Target, a bacterial 3-hydroxyacyl-CoA dehydrogenase NAD binding domain-containing protein (possibly one domain of it): MKRVTGNLRSDVPSRGDPGMEVKTIAVIGAGTMGRGIAYAAAFGGFNTVLEDVSRHVLEQALAWIRQPFLGGVARGKVEASARDKALSLITTASTVEEAIRDADLIIEAVPEELEMKLELFTIFDRFGKAGAIFASNTSSLSITDFTDITVSRDRCIGMRFFNPLPKMKVIELVRTPHTSDETVAACREVARRMGKEVVVFNEAPGFIREKTAAKNA

Starting design, a 68-residue minibinder: MLEELLAELERLYERLQLMAYFYRNDDDDDDEDDEDGEEYDEEFNEEFDEVLEEYVEALLEFAEELQQ

Computed backbone of the complex, before any changes:
């Protein structure tokens, strides 16, 4: 929002306003975690784009999402109409650039390999929508190790999901030293719509070092 | 204190994963066409949700301790 055009009604959205409203979520990586995240996002009412380099993996993810017992539908815990509505919100993309073009929130759920995440976040920064939030599902890597290369650091955040996604009704938000309050607030609202409780952590060197030390011992 | 909380979190998480493993296998049971299918899982779901609540409480405490 330009200062002159922003008048006293600063609630008027402008290009680049972070997290004012997330409508479209791109999920990058359609493995076990990614497909569950895509389903949760669609169930929360978001337009959801699921991407993977492998068409076969995408087909498997969609088949998994369509299964009649997913989320308790066959057991009466979830209305069939709600499942059908969620399914209608999921589309797929053959490239990362296509998936993120209109996304307000991009959730990266690829394997825990730093070089792969660095490449992806470079793509997000270059081709993502202005104001988009870049989130990673990583549990083992420092968020800053692959987000510091972006010019969008204030919109980078960890969003950690847990399997089984239908039953694990908690997610962790991991903020970096650069993550803005607005980014956290937007992700809290996304999580709430997904039916998830939120626990927020501040990323700290000590936390990462503790996990590394435990693995090496 | 942090070490005890981490150990408790690991224990609860592992318990949740083990319970979820058995829940998924029950979903593959050929007998799931019984009427009232949701009802036969109620005791499992209640126990899972109880442990999950315990896990979330521990997680919140751990997050709090990290800020000190």
């Amino acid at each position: 929002m330009k200062r002159v055009t922003g008048n006293l009604r600063s609630d008027v959205p402008s290009r680049g306003d972070p997290g004012m409203e997330v409508k479209t979520i791109a999920v990058i990586g359609a493995g076990t975690m990614g497909r569950g995240i895509a389903y949760a996002a669609a169930f929360g009412g978001f337009n959801t784009v699921l991407e993977d380099v492998s068409r076969h993996v995408l087909e498997q993810a969609l088949a998994w999402i369509r299964q009649p017992f997913l989320g308790g539908v066959a057991r009466g815990k979830v209305e069939a109409s709600a499942r059908d509505k969620a399914l209608s919100l999921i589309t797929t993309a053959s490239t990362v650039e296509e998936a993120i073009r209109d996304a307000d929130l991009i959730i990266e759920a690829v394997p825990e390999e730093l070089e792969m995440k660095l490449e992806l976040f470079t793509i997000f920064d270059r081709f993502g929508k202005a104001g988009a939030i870049f989130a990673s599902n990583t549990s083992s890597l420092s968020i800053t190790d692959f987000t510091d290369i972006t010019v969008s650091r204030d919109r980078c955040i960890g969003m950690r999901f847990f399997n089984p996604l239908p039953k694990m009704k908690v997610i962790e938000l991991v903020r970096t030293p650069h993550t803005s309050d607005e980014t956290v607030a937007a992700c809290r609202e996304v999580a709430r719509r997904m039916g998830k409780e939120v626990v927020v952590f501040n990323e700290a060197p000590g936390f990462i070092r503790e996990k590394t030390a435990a693995k090496n011992a | 204190m942090l070490e005890e909380l981490l150990a408790e979190l690991e224990r609860l998480y592992e318990r949740l994963q083990l319970m979820a493993y058995f829940y998924r296998n029950d979903d593959d049971d050929d007998d799931e066409d019984d009427e009232d299918g949701e009802e036969y899982d109620e005791e499992f779901n209640e126990e899972f949700d109880e442990v999950l609540e315990e896990y979330v409480e521990a997680l919140l405490e751990f997050a709090e301790e990290l800020q000190q």

The site spanned target loop residues F162 to K169, strand residues including V170, V199 and F201, and the nearby F207 and R75. The binder's second helix laid F48, L52, V56, L59, L60, F62, A63 and L66 along this largely hydrophobic surface, while its first helix contributed L16, Q17 and A20.

All structures and binding outcomes here were computed, and none was measured. Each mutant was made from the incumbent, the best binder design up to that point.

## Mutant 1: positions 16, 32, 37 and 62

L16→V, E32→N, G37→R and F62→W together had a negative predicted effect. Binder L16 had rested against target M168, and F62 against target F201 and F207; the other two positions had no steady partner. The mutant could not be placed reliably, so disrupted packing was only a plausible cause.

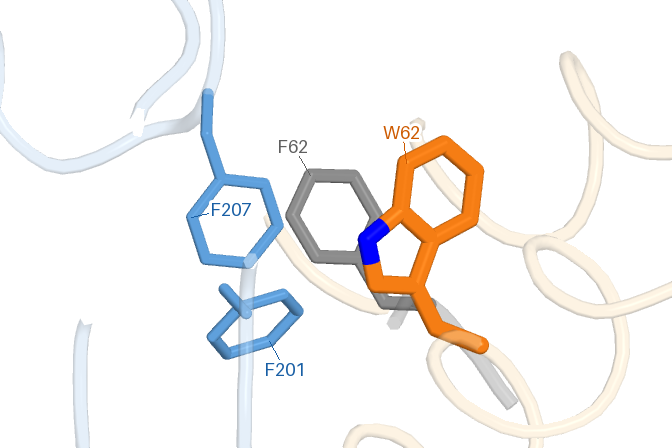
F62→W, with the old side chain in gray, the new one in orange, and target F201 and F207 in blue. Here and below, any dashes link polar atoms that lie close in one sampled model; the discussion ignores those that don't recur across predictions.

## Mutant 2: positions 23, 38, 55 and 63

The mutant carrying Y23→D, E38→W, Y55→N and A63→E was inferior by the score. Binder Y23 had grazed target R75 and K77, E38 had leaned on target R75, Y55 had skimmed target M168, V170 and E172, and A63 had met target F201. No dependable pose emerged. Polar groups at 55 and 63 may have suited their hydrophobic neighbors poorly.

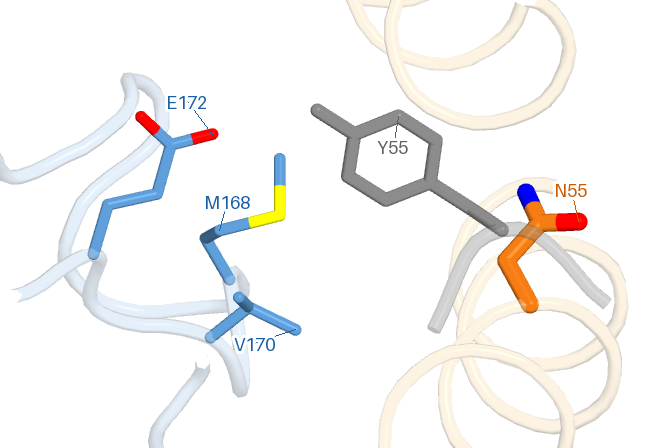
Y55→N beside target M168, V170 and E172.

## Mutant 3: positions 49 and 62

D49→E with F62→L was about level by the score, and the starting design remained the incumbent. In a different pose, the binder lost both D49's faint contact with target K167 and F62's packing against target F201 and F207. The contacts did not explain why this cost so little.

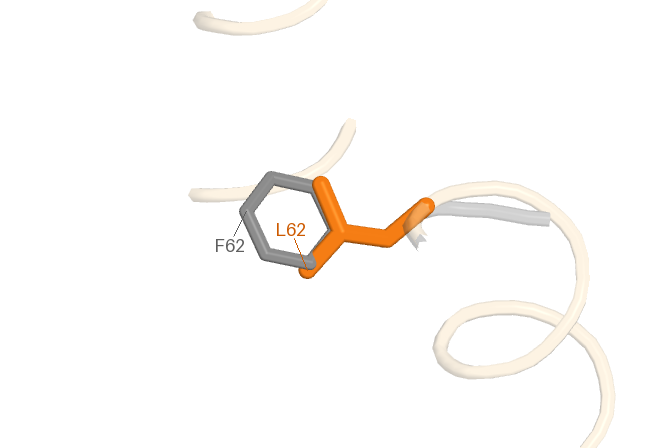
F62→L, with the old binder laid onto the new pose and no target residue close enough to draw.

## Mutant 4: position 60

The predicted effect of L60→F was positive, and this mutant became the incumbent. Leucine had contacted target V199; phenylalanine kept that contact and also reached target L8, probably because its larger ring covered more nonpolar surface. The pose shifted, bringing binder Y13 against target F162.

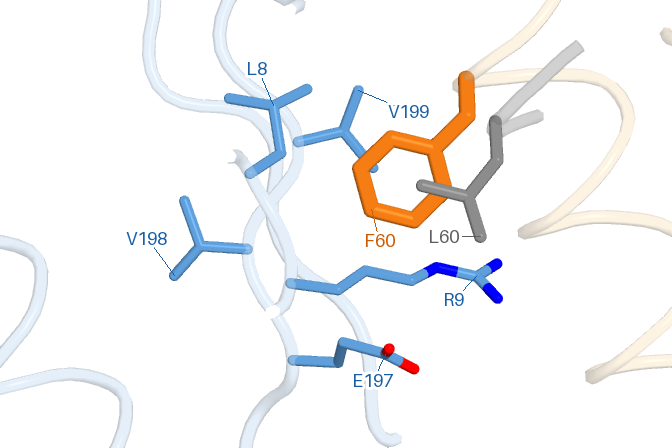
L60→F among target L8, R9, E197, V198 and V199.

## Mutant 5: position 59

L59→I was far inferior by the score. The leucine had nestled against target V199 and F201, whereas the mutant had no well-defined placement. Isoleucine is just as large and also hydrophobic, but branches nearer the backbone, which suggested that shape mattered here.

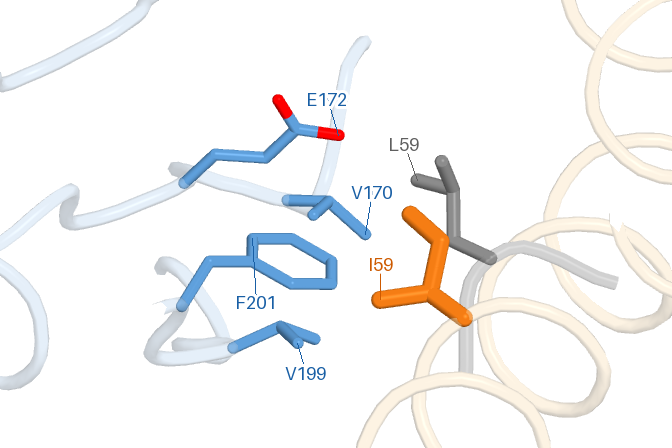
L59→I facing target V170, E172, V199 and F201.

## Mutant 6: position 59

L59→D had a strongly negative predicted effect, and the modelled arrangement was again uncertain. Aspartate would have removed leucine's packing against target V199 and F201 and put a charge on a nonpolar surface, a likely reason for the loss.

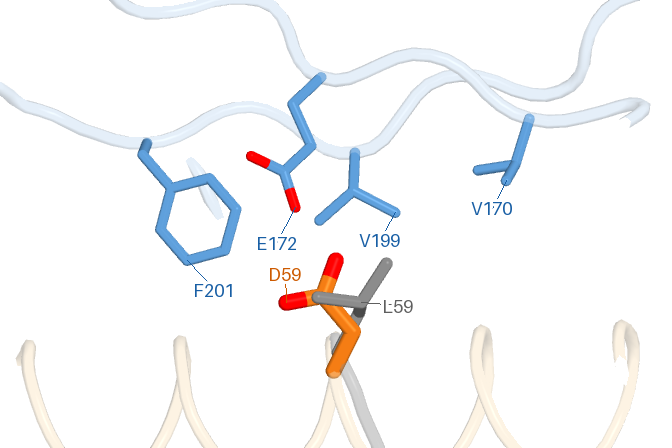
L59→D laid onto the earlier design's pose, near target V170, E172, V199 and F201.

## Mutant 7: positions 13, 16, 57 and 59

Combining Y13→K, L16→V, E57→N and L59→P gave a design far inferior by the score. Binder Y13 had covered target F162, L16 target M168, and L59 target V199 and F201, while E57 had no lasting contact. No trustworthy pose was found. Proline may have distorted the second helix, though its share of the loss was not isolated.

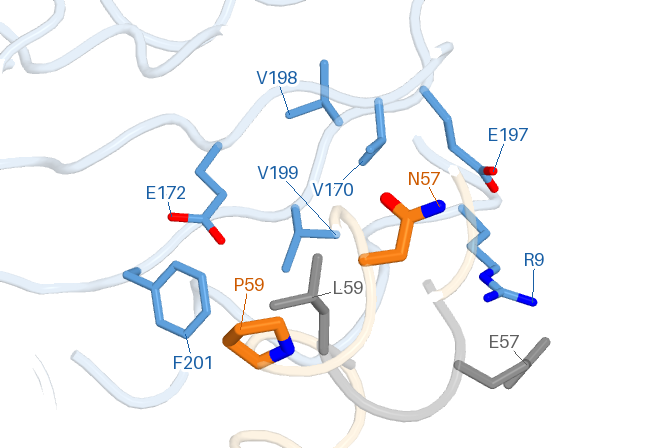
L59→P and E57→N laid onto the earlier design's pose, with target residues including V170, V199 and F201.

## Mutant 8: positions 20 and 62

A20→W with F62→Y was superior by the score, and both were carried forward. Binder A20 had touched only target P164; in a shifted pose, tryptophan also reached target V73 and K167. Binder Y62 kept phenylalanine's contact with target F201 and added target R209. Either larger side chain could have helped by burying more surface.

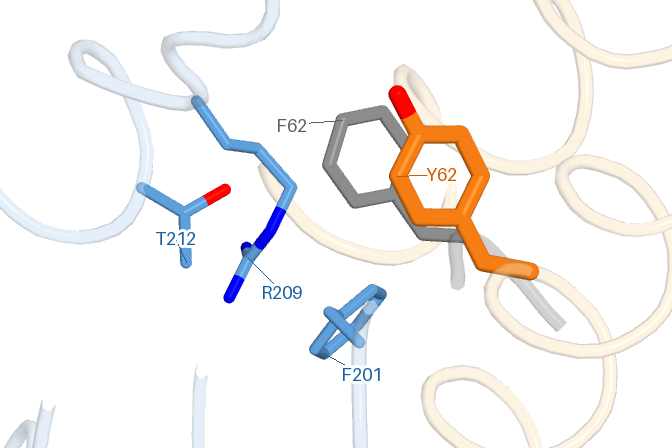
F62→Y next to target F201, R209 and T212.

## Mutant 9: positions 52 and 55

For L52→Y with Y55→H, the predicted effect was strongly negative. Binder L52 had lain against target M168 and K169, and Y55 against target M168 and V170. The mutant's placement was unresolved. Tyrosine may have been too bulky at 52, or histidine too polar at 55.

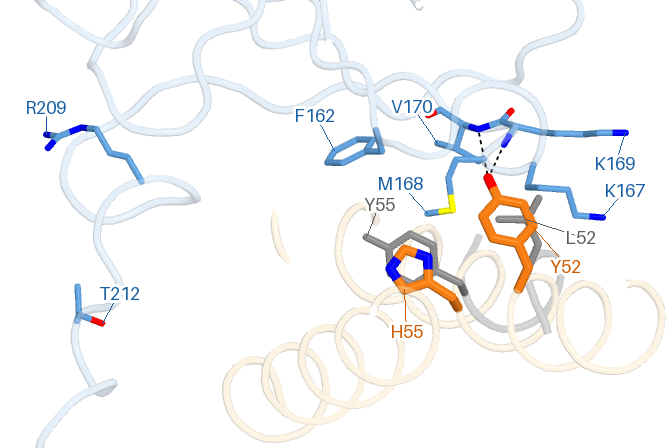
L52→Y and Y55→H with target residues including M168, K169 and V170.

## Mutant 10: position 3

E3→L had an essentially neutral predicted effect and was not kept. Neither side chain at this first-helix position engaged the target steadily, consistent with a location outside the interface.

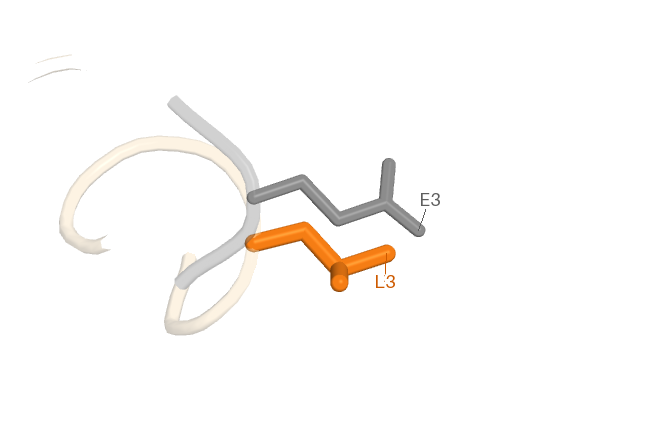
E3→L, with no target residue near enough to draw.

## Mutant 11: positions 10, 13, 16 and 67

E10→Y, Y13→T, L16→V and Q67→H left the design far inferior by the score. Binder Y13 had packed against target F162 and hydrogen-bonded to target N216, and L16 had contacted target M168. Binder E10 had only brushed target K211, and Q67 target V200 and N202. With no reliable pose to inspect, lost packing from the shorter residues at 13 and 16 remained an inference.

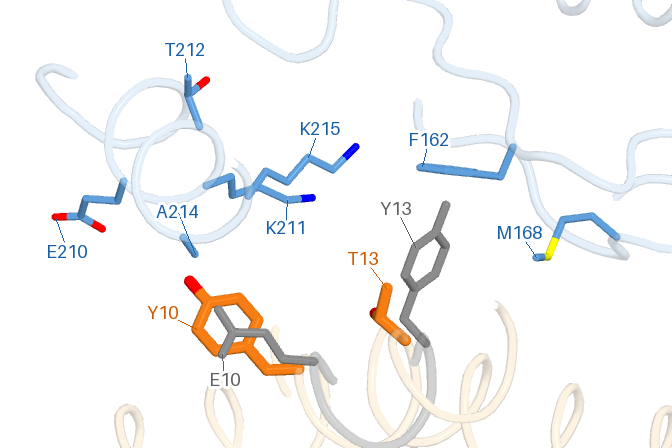
Y13→T and E10→Y with target residues including F162, M168 and K211.

## Mutant 12: positions 55 and 66

Y55→F and L66→F together had a positive predicted effect, and both entered the incumbent. Binder F55 retained tyrosine's contacts with target M168 and V170 and added target F162, perhaps fitting this nonpolar patch better without a hydroxyl. Binder F66 met target F201 and F207, as leucine had. The pose shifted, bringing binder V56 against target K169 and L59 against target F162, while binder Q67 gained a hydrogen bond to target N202. Neither mutation was tested alone.

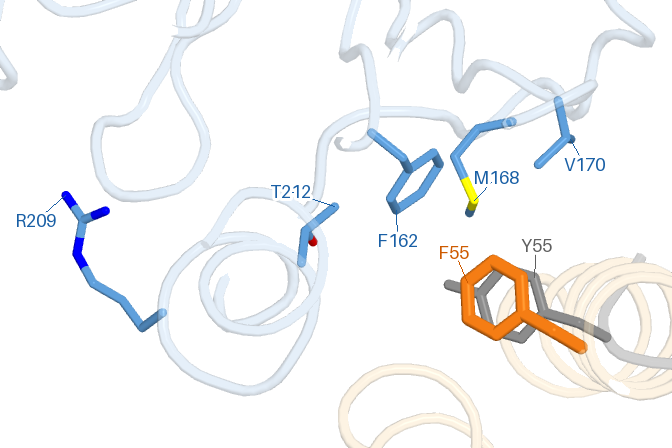
Y55→F amid target F162, M168, V170, R209 and T212.

## Mutant 13: positions 31 and 53

D31→N plus E53→H roughly tied with the incumbent by the score, and neither was retained. Binder loop residue 31 lost a glancing contact with target F69, and position 53 lost its salt bridge to target K169. A shift also separated binder W20, V56 and L59 from target F69, K169 and V170, respectively. These losses left the level outcome unexplained.

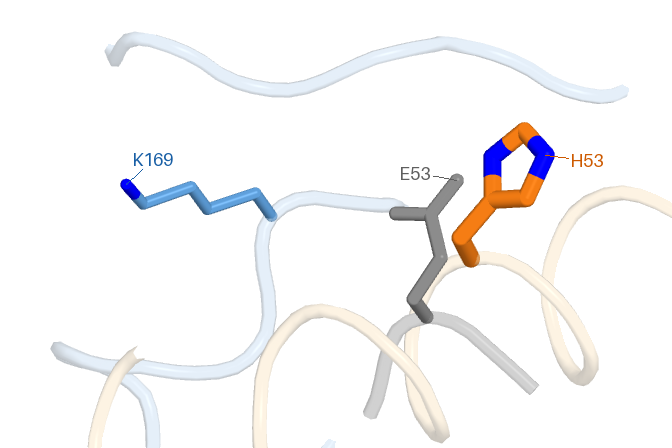
E53→H near target K169.

## Mutant 14: positions 13 and 60

The predicted effect of Y13→E with F60→T was strongly negative. Binder position 13 traded packing against target F162 and M168 for a salt bridge to target R160. Binder F60 had covered target V198 and V199, but threonine scarcely reached the latter. As the pose moved, binder Q17 lost its hydrogen bond to the target N163 backbone, D49 its salt bridge to target K167, and V56 its contact with target K169. The new charge pair apparently could not offset these losses.

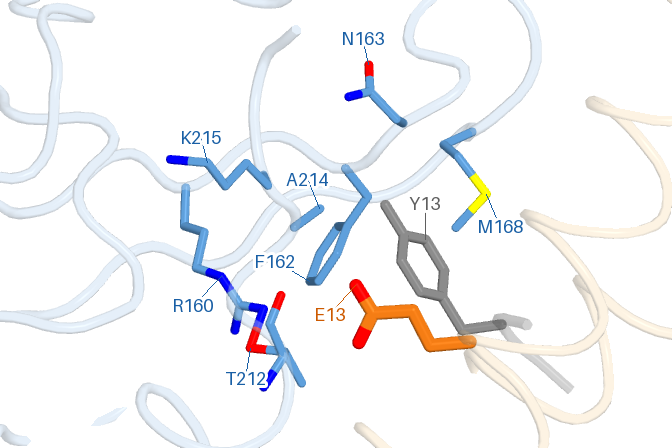
Y13→E with target residues including R160, F162, N163 and M168.

## Mutant 15: positions 24, 32, 56 and 67

With R24→V, E32→F, V56→I and Q67→N, the design was superior by the score, and all four were kept. Binder Q67 had hydrogen-bonded to target N202 and the target V200 backbone; the shorter asparagine bonded to both backbones and packed against target F201 and N202. Binder I56 kept target V170 but lost K169, binder V24 gave up target F69, and loop position 32 still had no steady partner.

In the shifted pose, binder D41 formed a salt bridge with target R75 and L59 met target F201. Binder W20 left target F69, and E53 approached the like-charged target E197. A closer fit at 67 may have helped, but no mutation could be credited alone.

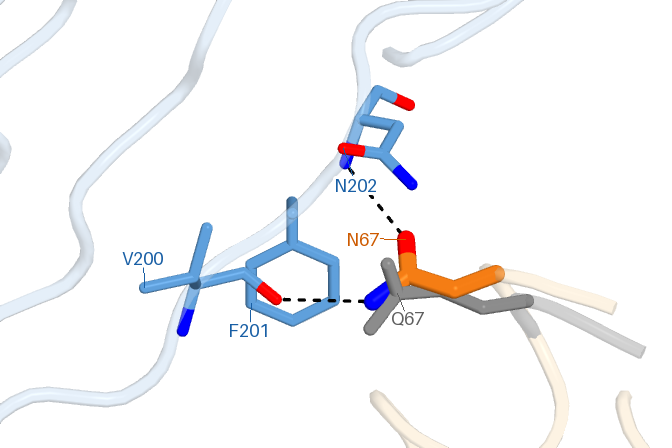
Q67→N alongside target V200, F201 and N202.

## The final design

Mutant 15 was the overall best, far superior to the start by the score and with a confidently predicted interface. It carried A20→W, R24→V, E32→F, Y55→F, V56→I, L60→F, F62→Y, L66→F and Q67→N.

Final sequence: MLEELLAELERLYERLQLMWYFYVNDDDDDDFDDEDGEEYDEEFNEEFDEVLEEFIEALFEYAEEFNQ

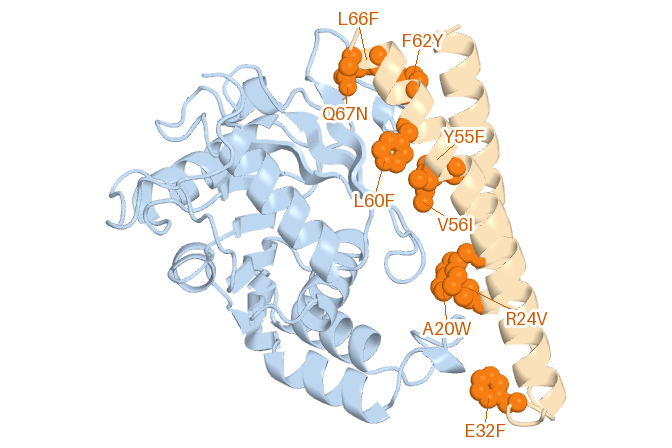
The final complex, with the target in pale blue, the binder in pale orange, and side chains that differ from the start as orange spheres.

## What the target wanted

The predictions favored a continuous hydrophobic face on the binder's second helix. The clearest evidence supported leucine at 59, over target F162, V170, V199 and F201, and phenylalanine at 60, over target V198 and V199. Binder F48, L52, F55 and I56 covered the patch around target M168 and V170, while binder Y62, a small A63 and F66 surrounded target F201.

On the first helix, the favored design placed aromatic Y13 and W20, with L16, against the target's F162 to M168 loop. Polar binder residues lined the edges: Q17, N45 and N67 made hydrogen bonds, and D41 and D49 paired with target R75 and K167. Outside 59 and 60, these preferences rested on combined mutations or modelled contacts alone.

The predictions argued most directly against isoleucine or aspartate at binder position 59. They also disfavored combinations containing proline at 59, nonaromatic polar residues at 13, valine at 16, asparagine or histidine at 55, or threonine at 60.